User: The target is a stress-response A/B barrel domain-containing protein from the DPANN group.

Target sequence: MYIHIALFKWKQNVTTAQIKKTLQSIKKLKTKIKGVTSIYCGKNVHKMAKGFTHGAVIIAENKSALTSYRKHVDHIQIAETVIATTKDGLGFDFEDSQI

Starting nanobody: QVQLVESVGGLVQPGDSLRLSCAASGPGSSIYNMAWFRQVPGKEREFVSHISWLGYTRYADSVEGRFTISRDSAKRTVYLQMNTLAPEDTAAYYCAAAEPGKEFFSRDDEDDSWGQGTLVTVSS

The two are predicted to dock like this:
């Protein structure tokens, strides 16, 4: 099981509506990509956020499914939107059974 | 995997400008998402700038307004124009490349291609 975590710090003047639209577009990818089992998106409720206000978690069966997620044409468009609207971010991938 | 070669860096004075380039070659050397990172000895590699394959840009706070990332897709080259250099900009500068769809670089992603680095020294 491969897990991808993305954390978002938005540029000045990015609206709540723009953020919601982007996260909703990410969630819709679950139904479009074989091997992606779950996608969770939400607002950070922790006080020590260091400016990262939102996150997404993508759960995939294997590395190949996560690669398919990243390369999907709809995801590529979402990634361009993320690059245009974020000041900073963090990507973090791991395999659940690898320690 | 894409091979990345940075231009020669240099020794400059505070307030000077310097332009770095990074040429991509090898199988799959089409221009992807490109980034610059830098590393001061004894510290972790830190993000400097990112240009997406569609041309959107992002900058670290410490360089925004002073550095400009750009690219020439025909030459498969990315540039970093560094203006108003200060001693705190002294570091080894690395370019990185990733496939489209990658919105954030990490300093240790094994799936990304990395250059060998080039030293920029700003005298104090």
């Amino acid at each position: 099981m491969y897990i991808h975590i993305a954390l978002f710090k938005w540029k000045q003047n990015v609206t709540t509506a723009q953020i919601k639209k982007t996260l909703q577009s990410i969630k819709k990818l679950k139904t479009k990509i074989k091997g992606v089992t779950s996608i969770y998106c939400g607002k950070n409720v922790h006080k020590m956020a260091k400016g990262f206000t939102h996150g997404a978690v993508i759960i995939a069966e294997n590395k190949s499914a996560l690669t398919s997620y990243r390369k999907h044409v709809d995801h590529i468009q979402i990634a361009e939107t993320v690059i245009a609207t974020t000041k900073d971010g963090l990507g973090f991938d791991f395999e659940d059974s690898q320690i | 995997q894409v091979q990345l070669v940075e231009s020669v860096g240099g020794l400059v004075q505070p307030g000077d400008s310097l332009r770095l380039s990074c040429a991509a070659s090898g199988p799959g050397s089409s221009i992807y998402n490109m980034a610059w990172f830098r590393q001061v000895p004894g510290k972790e590699r830190e993000f400097v700038s990112h240009i997406s394959w569609l041309g959107y840009t992002r900058y670290a706070d410490s360089v925004e307004g002073r550095f400009t990332i750009s690219r020439d897709s025909a030459k498969r080259t990315v540039y970093l124009q560094m203006n108003t250099l200060a001693p705190e900009d002294t570091a080894a500068y690395y370019c990185a490349a990733a496939e489209p769809g990658k919105e954030f670089f990490s300093r240790d992603d094994e799936d990304d291609s990395w250059g060998q680095g080039t030293l920029v020294t700003v005298s104090s």

Model: All structures and binding effects here are computational predictions, not experimental measurements.

User: Numbering each chain sequentially, the first mutant changes binder Glu99 to Asp in CDR3. Glu99 forms a salt bridge with target Lys71. Which binds more strongly, mutant or starting design?

Model: Neither; they look equivalent in the predictions. Asp99 keeps the salt bridge, so the shorter acid apparently reaches well enough. The starting sequence remains our working design.

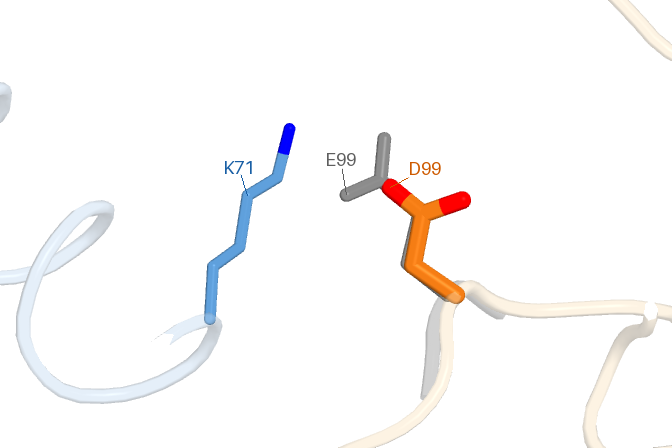
Glu99 to Asp beside target Lys71, with the old side chain gray, the new one orange and target residues blue. Each close-up shows one of several predicted models, with close polar atoms joined by dashes; the text follows the consensus of the predictions, so the two can differ.

User: Next come Ser52 to Ile and Tyr56 to Ile in CDR2, with Asp111 to Glu in CDR3. Ser52 hydrogen-bonds to target Glu80 and touches Ile83, Tyr56 lies against Glu80 and Ala84, and Asp111 has no stable contact. Would binding remain the same?

Model: No, it is predicted to decrease sharply. No reliable binding arrangement emerges, and the three substitutions cannot be judged separately.

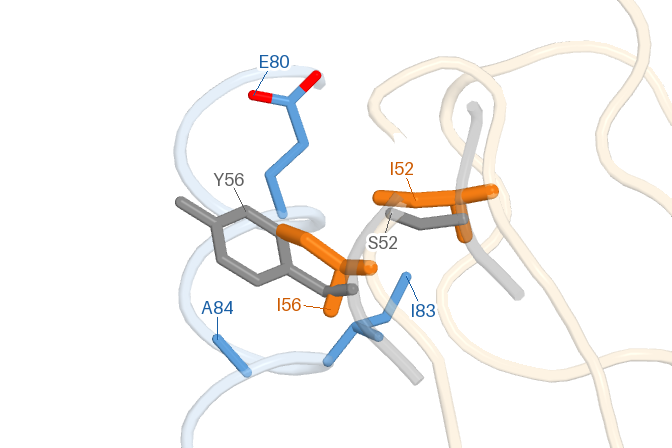
Tyr56 to Ile and Ser52 to Ile, with target Glu80, Ile83 and Ala84.

User: Would Ser52 to Leu alone, replacing the hydroxyl that bonds to target Glu80, leave binding unaffected?

Model: No, predicted binding drops steeply, with no convincing placement on the target. Leucine's side chain cannot make that hydrogen bond and is probably too bulky for the space.

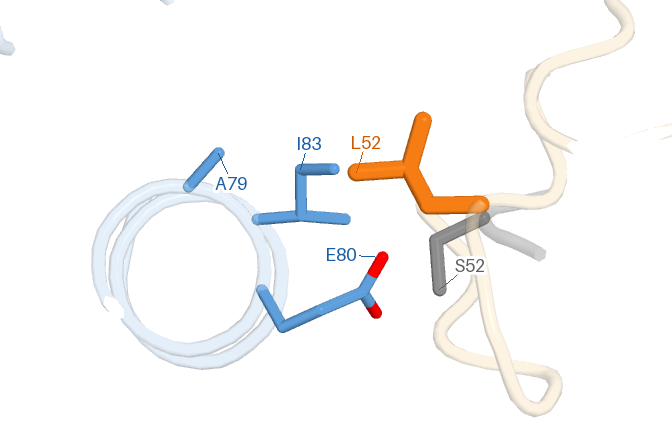
Ser52 to Leu overlaid on the earlier design's pose, with target Ala79, Glu80 and Ile83.

User: Tyr56 to Asn replaces the ring resting on target Glu80 and Ala84. Which version binds more strongly?

Model: They are predicted to be about equal, so Tyr56 stays. Asn56 hydrogen-bonds to Glu80 and touches Ile83 and Ala84, while binder Trp53 loses target Ile76 and binder Phe104 loses target Asp88. Gains and losses may cancel.

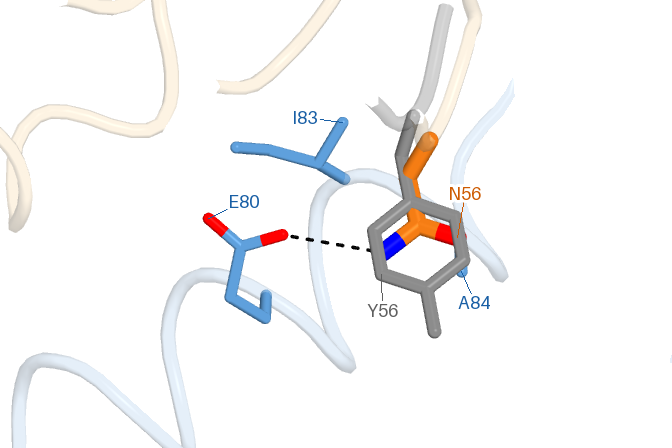
Tyr56 to Asn, with target Glu80, Ile83 and Ala84.

User: Consider Tyr56 to Leu, Tyr59 to Thr and Gly101 to Arg. Tyr56 meets target Glu80 and Ala84, Tyr59 grazes Lys87, and Gly101 in CDR3 brushes Arg70, His75, Ile76 and Ala79. Would binding hold steady?

Model: No, the prediction is much weaker binding, without a dependable complex. Arginine may crowd the target helix where glycine fits, though this mutant does not isolate it.

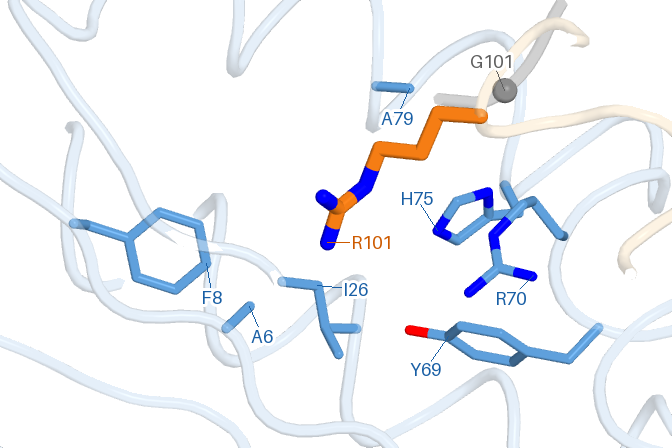
Gly101 to Arg overlaid on the earlier design's pose, with target residues including Phe8, Arg70, His75 and Ala79.

User: In CDR3, Glu103 lies against target Ala79, Val82 and Ile83. Is binding unaffected by Glu103 to Phe?

Model: No, predicted binding rises greatly, and this becomes the working design. Phe103 contacts target Phe8, Ile26, His75, Ile78, Ala79 and Val82. This largely hydrophobic pocket probably suits an aromatic ring far better than a charge that is costly to bury.

Elsewhere, the binder's Leu54 backbone gains a hydrogen bond to Glu80, and its framework Glu64 gains a salt bridge to Lys87. Binder Trp53 and Glu99 lose their contacts with Ile76 and Lys71, respectively.

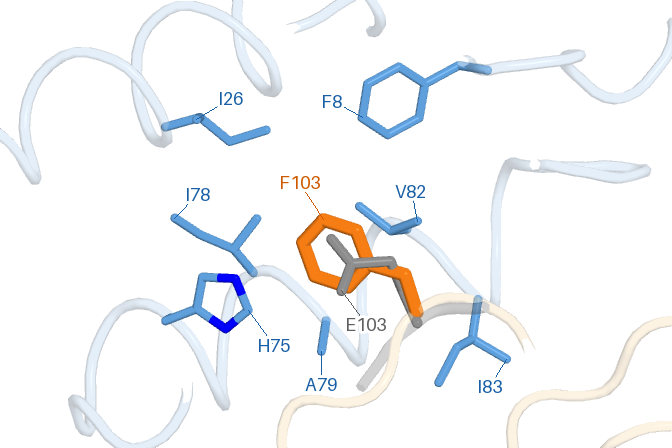
Glu103 to Phe, with target Phe8, Ile26, His75, Ile78, Ala79, Val82 and Ile83.

User: Now CDR2 takes Trp53 to Leu, Leu54 to Lys and Tyr56 to Asn. Trp53 only skims target Glu80, Leu54 touches it and bonds to it through the backbone, and Tyr56 covers Glu80, Ile83 and Ala84. Is the mutant or the working design stronger?

Model: The mutant is predicted to be stronger, and all three substitutions carry forward. The Leu53 and Lys54 backbones bond to Glu80, and Lys54 also bonds to target Gln77. Asn56 bonds to Glu80's side chain and backbone while still touching Ile83 and Ala84. A richer polar network may explain the gain, but no single substitution can claim it.

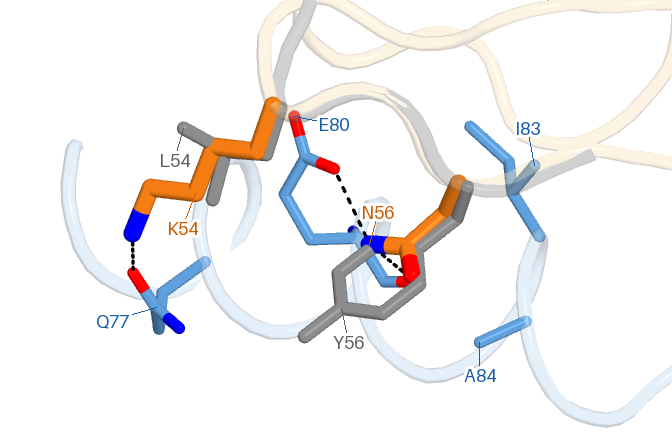
Tyr56 to Asn and Leu54 to Lys, with target Gln77, Glu80, Ile83 and Ala84.

User: Binder Tyr59 now makes a backbone hydrogen bond to target Lys87. With Tyr59 to Leu as the only difference, would binding remain the same?

Model: Yes, about the same in the predictions, and Tyr59 stays. Leu59 has no lasting contact, and the binder loses Asn56's bond to the Glu80 backbone and Glu64's salt bridge. Those interactions seem dispensable.

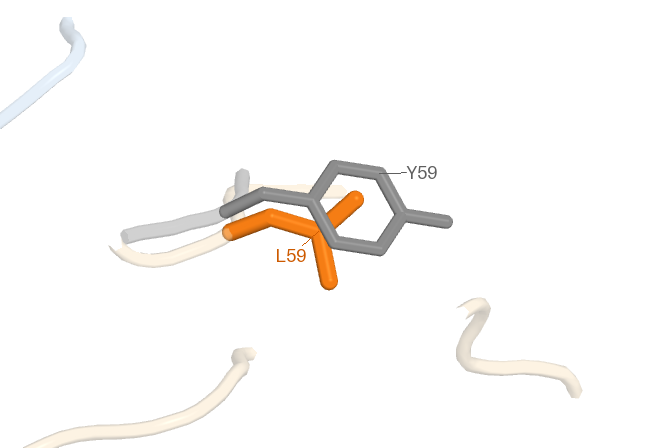
Tyr59 to Leu, with no target residue close enough to draw.

User: Take Leu53 to Ile, Gly101 to Ile and Phe103 to Leu. The first two make backbone bonds to target Glu80 and His75, respectively, and Phe103 fills the pocket. Is binding unaffected?

Model: No, computed binding falls sharply. Ile53 keeps its bond and Ile101 leans on target Arg70 and Lys71, but Leu103 reaches only Ala79 and Val82. Binder Pro100 also loses Ile76, and Tyr59 loses Lys87. An underfilled pocket is one plausible contributor.

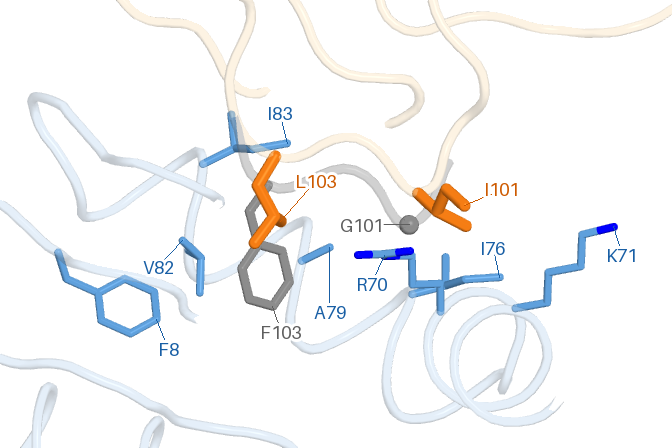
Phe103 to Leu and Gly101 to Ile, with target residues including Arg70, Lys71, Ala79 and Val82.

User: Binder Lys54 bonds to target Gln77 and, through its backbone, Glu80. How does Lys54 to Thr rank against the working design?

Model: Their predicted binding is equivalent, so Lys54 stays. Thr54 gives up Gln77 but touches and hydrogen-bonds to Glu80, suggesting that a positive charge is unnecessary here.

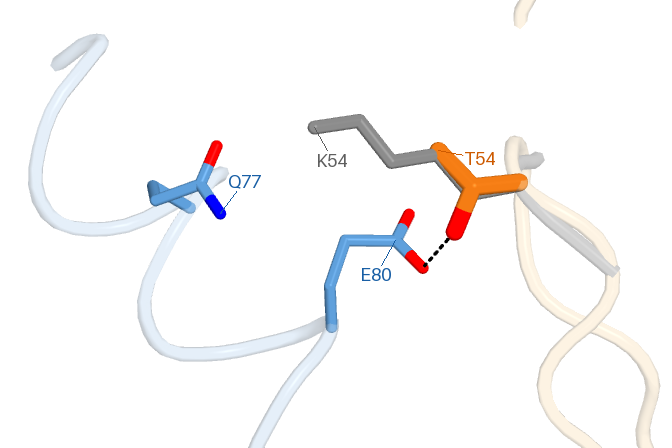
Lys54 to Thr, with target Gln77 and Glu80.

User: Binder Ser52 still bonds to target Glu80 and touches Ile83. Would binding stay the same with Ser52 to Ala?

Model: No, it is expected to decrease. Ala52 retains Ile83 but loses the hydrogen bond, and backbone-mediated bonds involving binder Asn56, Thr57 and Tyr59 also disappear. Small size alone seems insufficient; the hydroxyl probably helps seat CDR2.

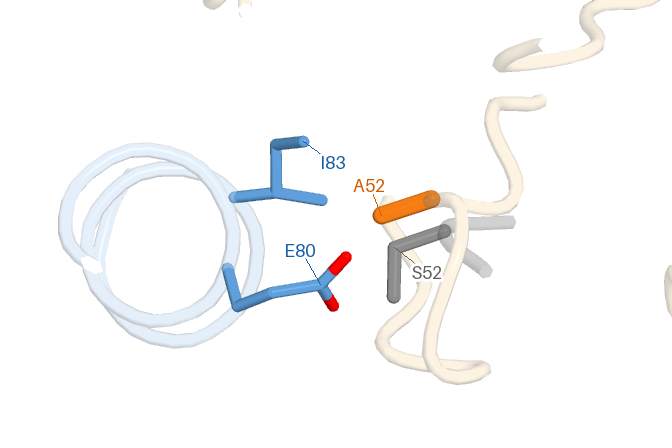
Ser52 to Ala, with target Glu80 and Ile83.

User: What about Ser52 to Gly, Arg58 to Glu and Gly101 to Asp? Ser52 bonds to target Glu80 and Gly101 to His75, while Arg58 bonds to Thr86 and rests against Lys87. Is binding unchanged?

Model: No, predicted binding is far weaker, and the complex is too uncertain to read contacts from. The missing hydroxyl, reversed charge and added acid could each contribute.

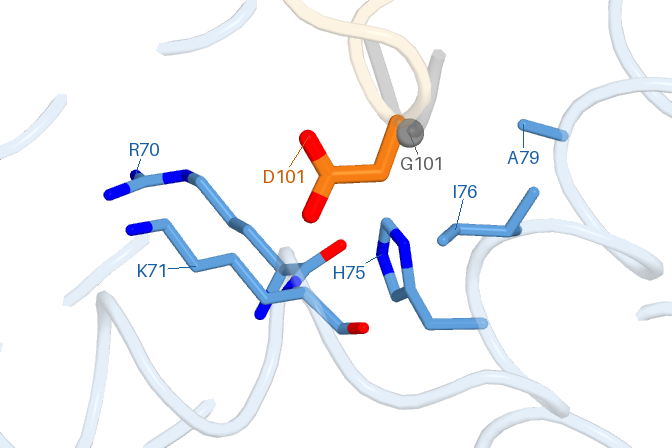
Gly101 to Asp overlaid on the earlier design's pose, with target Arg70, Lys71, His75, Ile76 and Ala79.

User: Another mutant combines Leu53 to Trp, Thr57 to Asn and Phe103 to Val. Leu53 and Thr57 make backbone bonds to target Glu80 and Lys11, respectively, and Phe103 occupies the pocket. Which design is stronger?

Model: The working design, by a wide predicted margin. Trp53 meets Ile76 and bonds to Glu80, and Asn57 keeps Lys11, but Val103 touches only Ala79 and Val82. Binder Lys54 loses its backbone bond, and Tyr59 and Glu64 let go of Lys87. Losses both in and outside the pocket may matter.

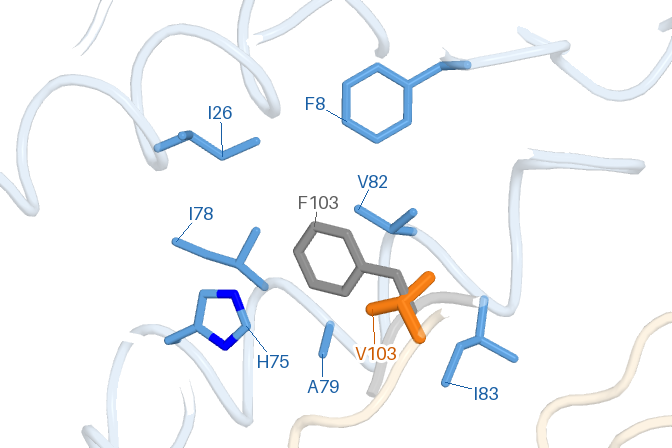
Phe103 to Val, with target residues including Phe8, Ile26, Ala79 and Val82.

User: Binder Arg58 bonds to both the side chain and backbone of target Thr86 and lies along Lys87. Would Arg58 to Ser alone keep binding the same?

Model: No, a large decrease is predicted. Ser58 keeps only the bond to Thr86's backbone, and binder Tyr59 and Glu64 lose Lys87. Arginine's reach and hydrogen-bonding head probably secure this edge of the interface.

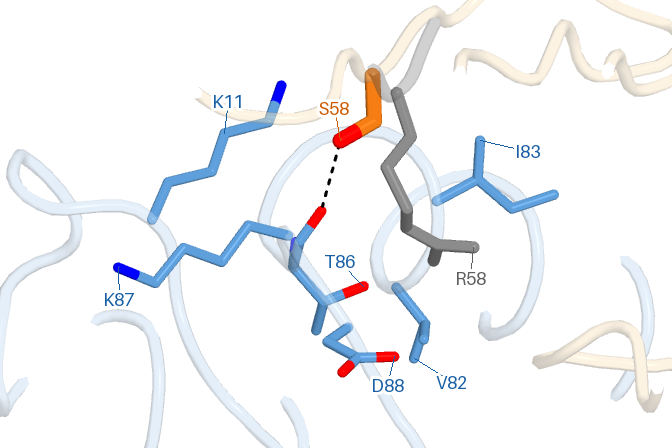
Arg58 to Ser, with target residues including Thr86, Lys87 and Asp88.

User: Arg58 to Lys, Gly101 to Thr and Phe103 to Leu alter the residues contacting target Thr86, His75 and the pocket, respectively. Do they leave binding unaffected?

Model: No, modelled binding drops greatly. Lys58 bonds to Thr86 and touches Ile83 but misses Thr86's backbone. Thr101 contacts target Arg70, Lys71, His75 and Ile76, while Leu103 loses Phe8, Ile26 and Ile78. Binder Asn56, Tyr59 and Glu64 also lose polar links. Threonine's added contacts apparently cannot compensate, though individual effects are unresolved.

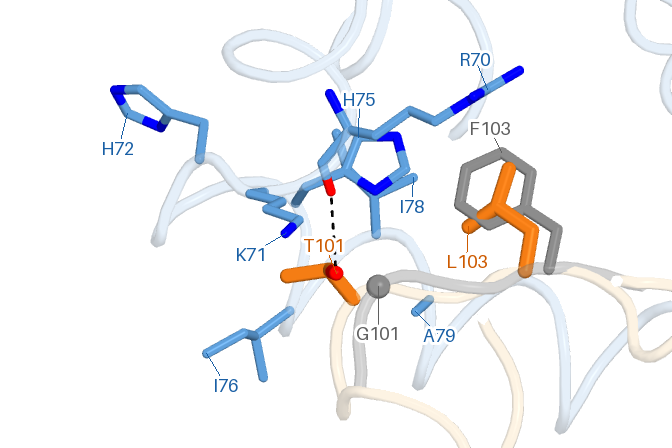
Phe103 to Leu and Gly101 to Thr, with target residues including Arg70, Lys71, His75 and Ala79.

User: Compare Phe103 to Val alone with the working design, whose ring reaches target Phe8 and Ile26. Which binds more strongly?

Model: The working design is predicted to. Val103 retains only Ala79 and Val82, while binder Phe104 loses Val82 and Tyr59 loses Lys87. Valine is hydrophobic but probably too short. The drop is smaller than in the triple mutant containing it, suggesting that the other substitutions there add to the cost.

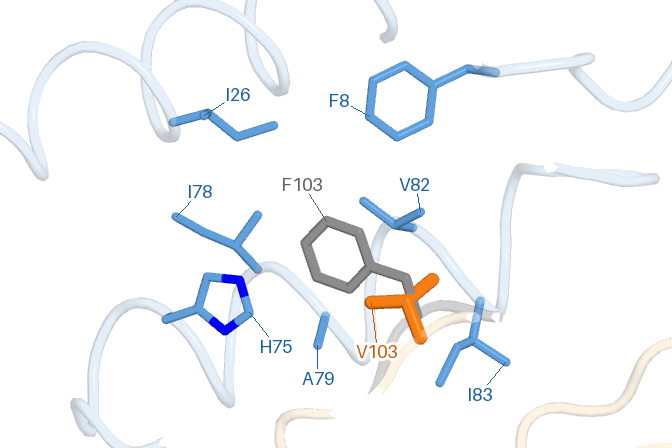
Phe103 to Val, with target Phe8, Ile26, His75, Ile78, Ala79, Val82 and Ile83.

User: Binder Asn56 bonds to target Glu80 and touches Ile83 and Ala84. Would binding remain the same with Asn56 to Asp?

Model: No, it is predicted to fall steeply. Asp56 touches only Ala84. Although similar in shape, it replaces a hydrogen-bond donor with a negative charge that likely repels Glu80.

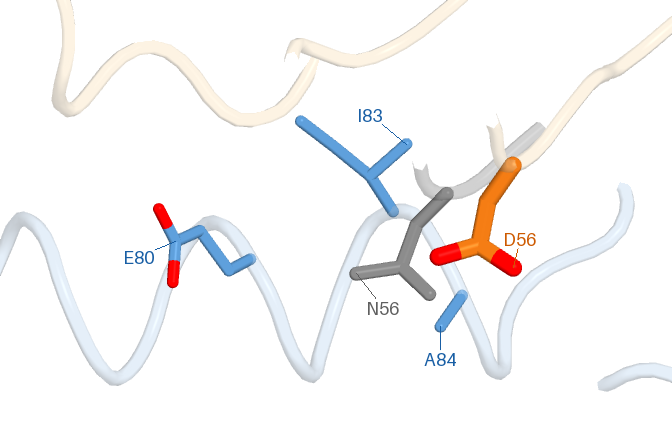
Asn56 to Asp, with target Glu80, Ile83 and Ala84.

User: Asn33 to Phe in CDR1 comes with Ser52 to Thr and Leu53 to Gly. Asn33 grazes target Ile83, while Ser52 and Leu53 bond to Glu80. Is binding unaffected?

Model: No, predicted binding is much weaker. Phe33 meets Ile83, Thr52 keeps the Glu80 bond, and binder Tyr32 gains one. However, Gly53 has no stable contact, and binder Thr57 and Tyr59 lose their backbone bonds. Added bulk or glycine's flexibility may unsettle CDR2.

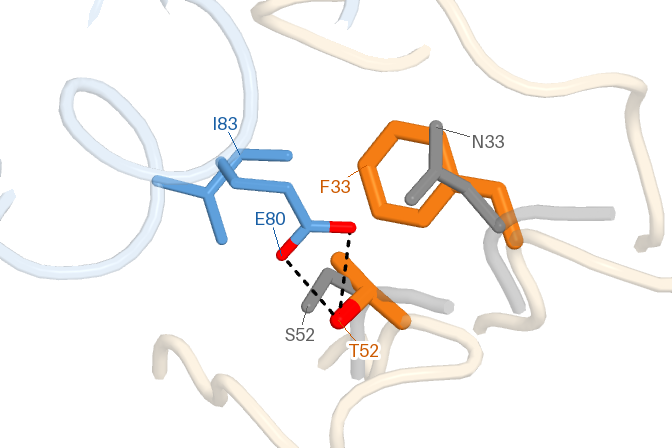
Ser52 to Thr and Asn33 to Phe, with target Glu80 and Ile83.

User: Asn33 to Thr changes only that residue at the fringe of target Ile83. Which is stronger, mutant or working design?

Model: The mutant appears stronger in the predictions and becomes the working design. Thr33 still only brushes Ile83, and binder Asn56 loses its bond to the Glu80 backbone, so the contacts do not explain the gain.

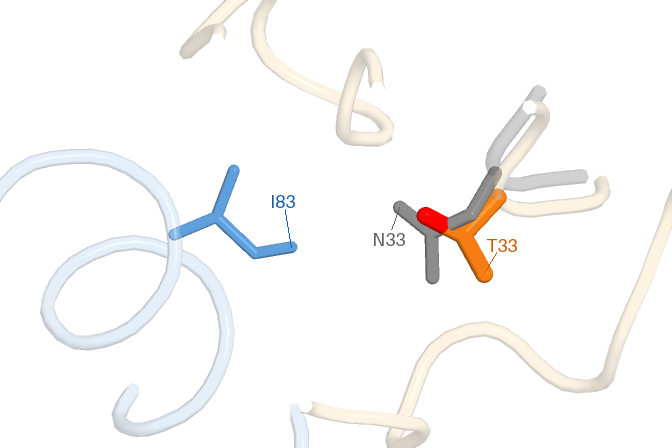
Asn33 to Thr, with target Ile83.

User: Which design is best overall?

Model: The one carrying Asn33 to Thr, Trp53 to Leu, Leu54 to Lys, Tyr56 to Asn and Glu103 to Phe. It is predicted to bind far better than the start, with a confidently modelled interface.

Final sequence: QVQLVESVGGLVQPGDSLRLSCAASGPGSSIYTMAWFRQVPGKEREFVSHISLKGNTRYADSVEGRFTISRDSAKRTVYLQMNTLAPEDTAAYYCAAAEPGKFFFSRDDEDDSWGQGTLVTVSS

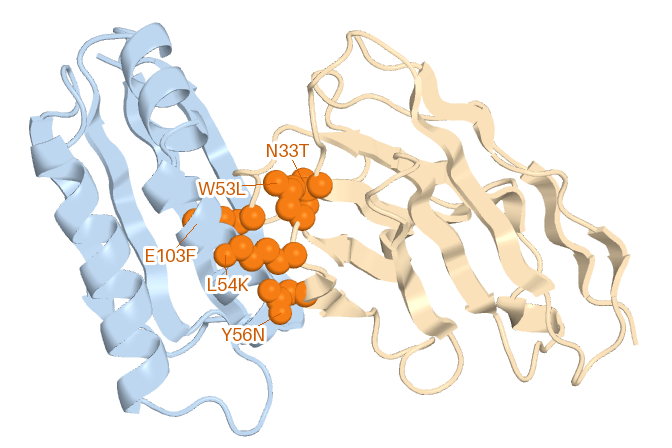
The whole final complex, with the target pale blue, the binder pale orange and side chains that differ from the start as orange spheres.

User: What does this target want from a binder?

Model: The predictions favor phenylalanine at binder position 103, filling the pocket around target Phe8, Ile26 and Ile78. Beside it, binder Phe104 covers target Phe8, Val82 and the strand through Leu90, though no substitution tests it.

Around target Glu80, they favor hydrogen-bond donors: a small serine at binder position 52 and asparagine at 56, adopted together with Leu53 and Lys54. Binder Arg58 supplies the reach to target Thr86 and Lys87. Threonine is favored at binder position 33 for unclear reasons, while 54, 59 and 99 tolerate the single substitutions tried.

They argue against enlarging Ser52 or removing its hydroxyl, placing an acid at 56, and shortening Arg58 or Phe103. Keeping Gly101 is prudent, although its replacements appear only alongside other substitutions.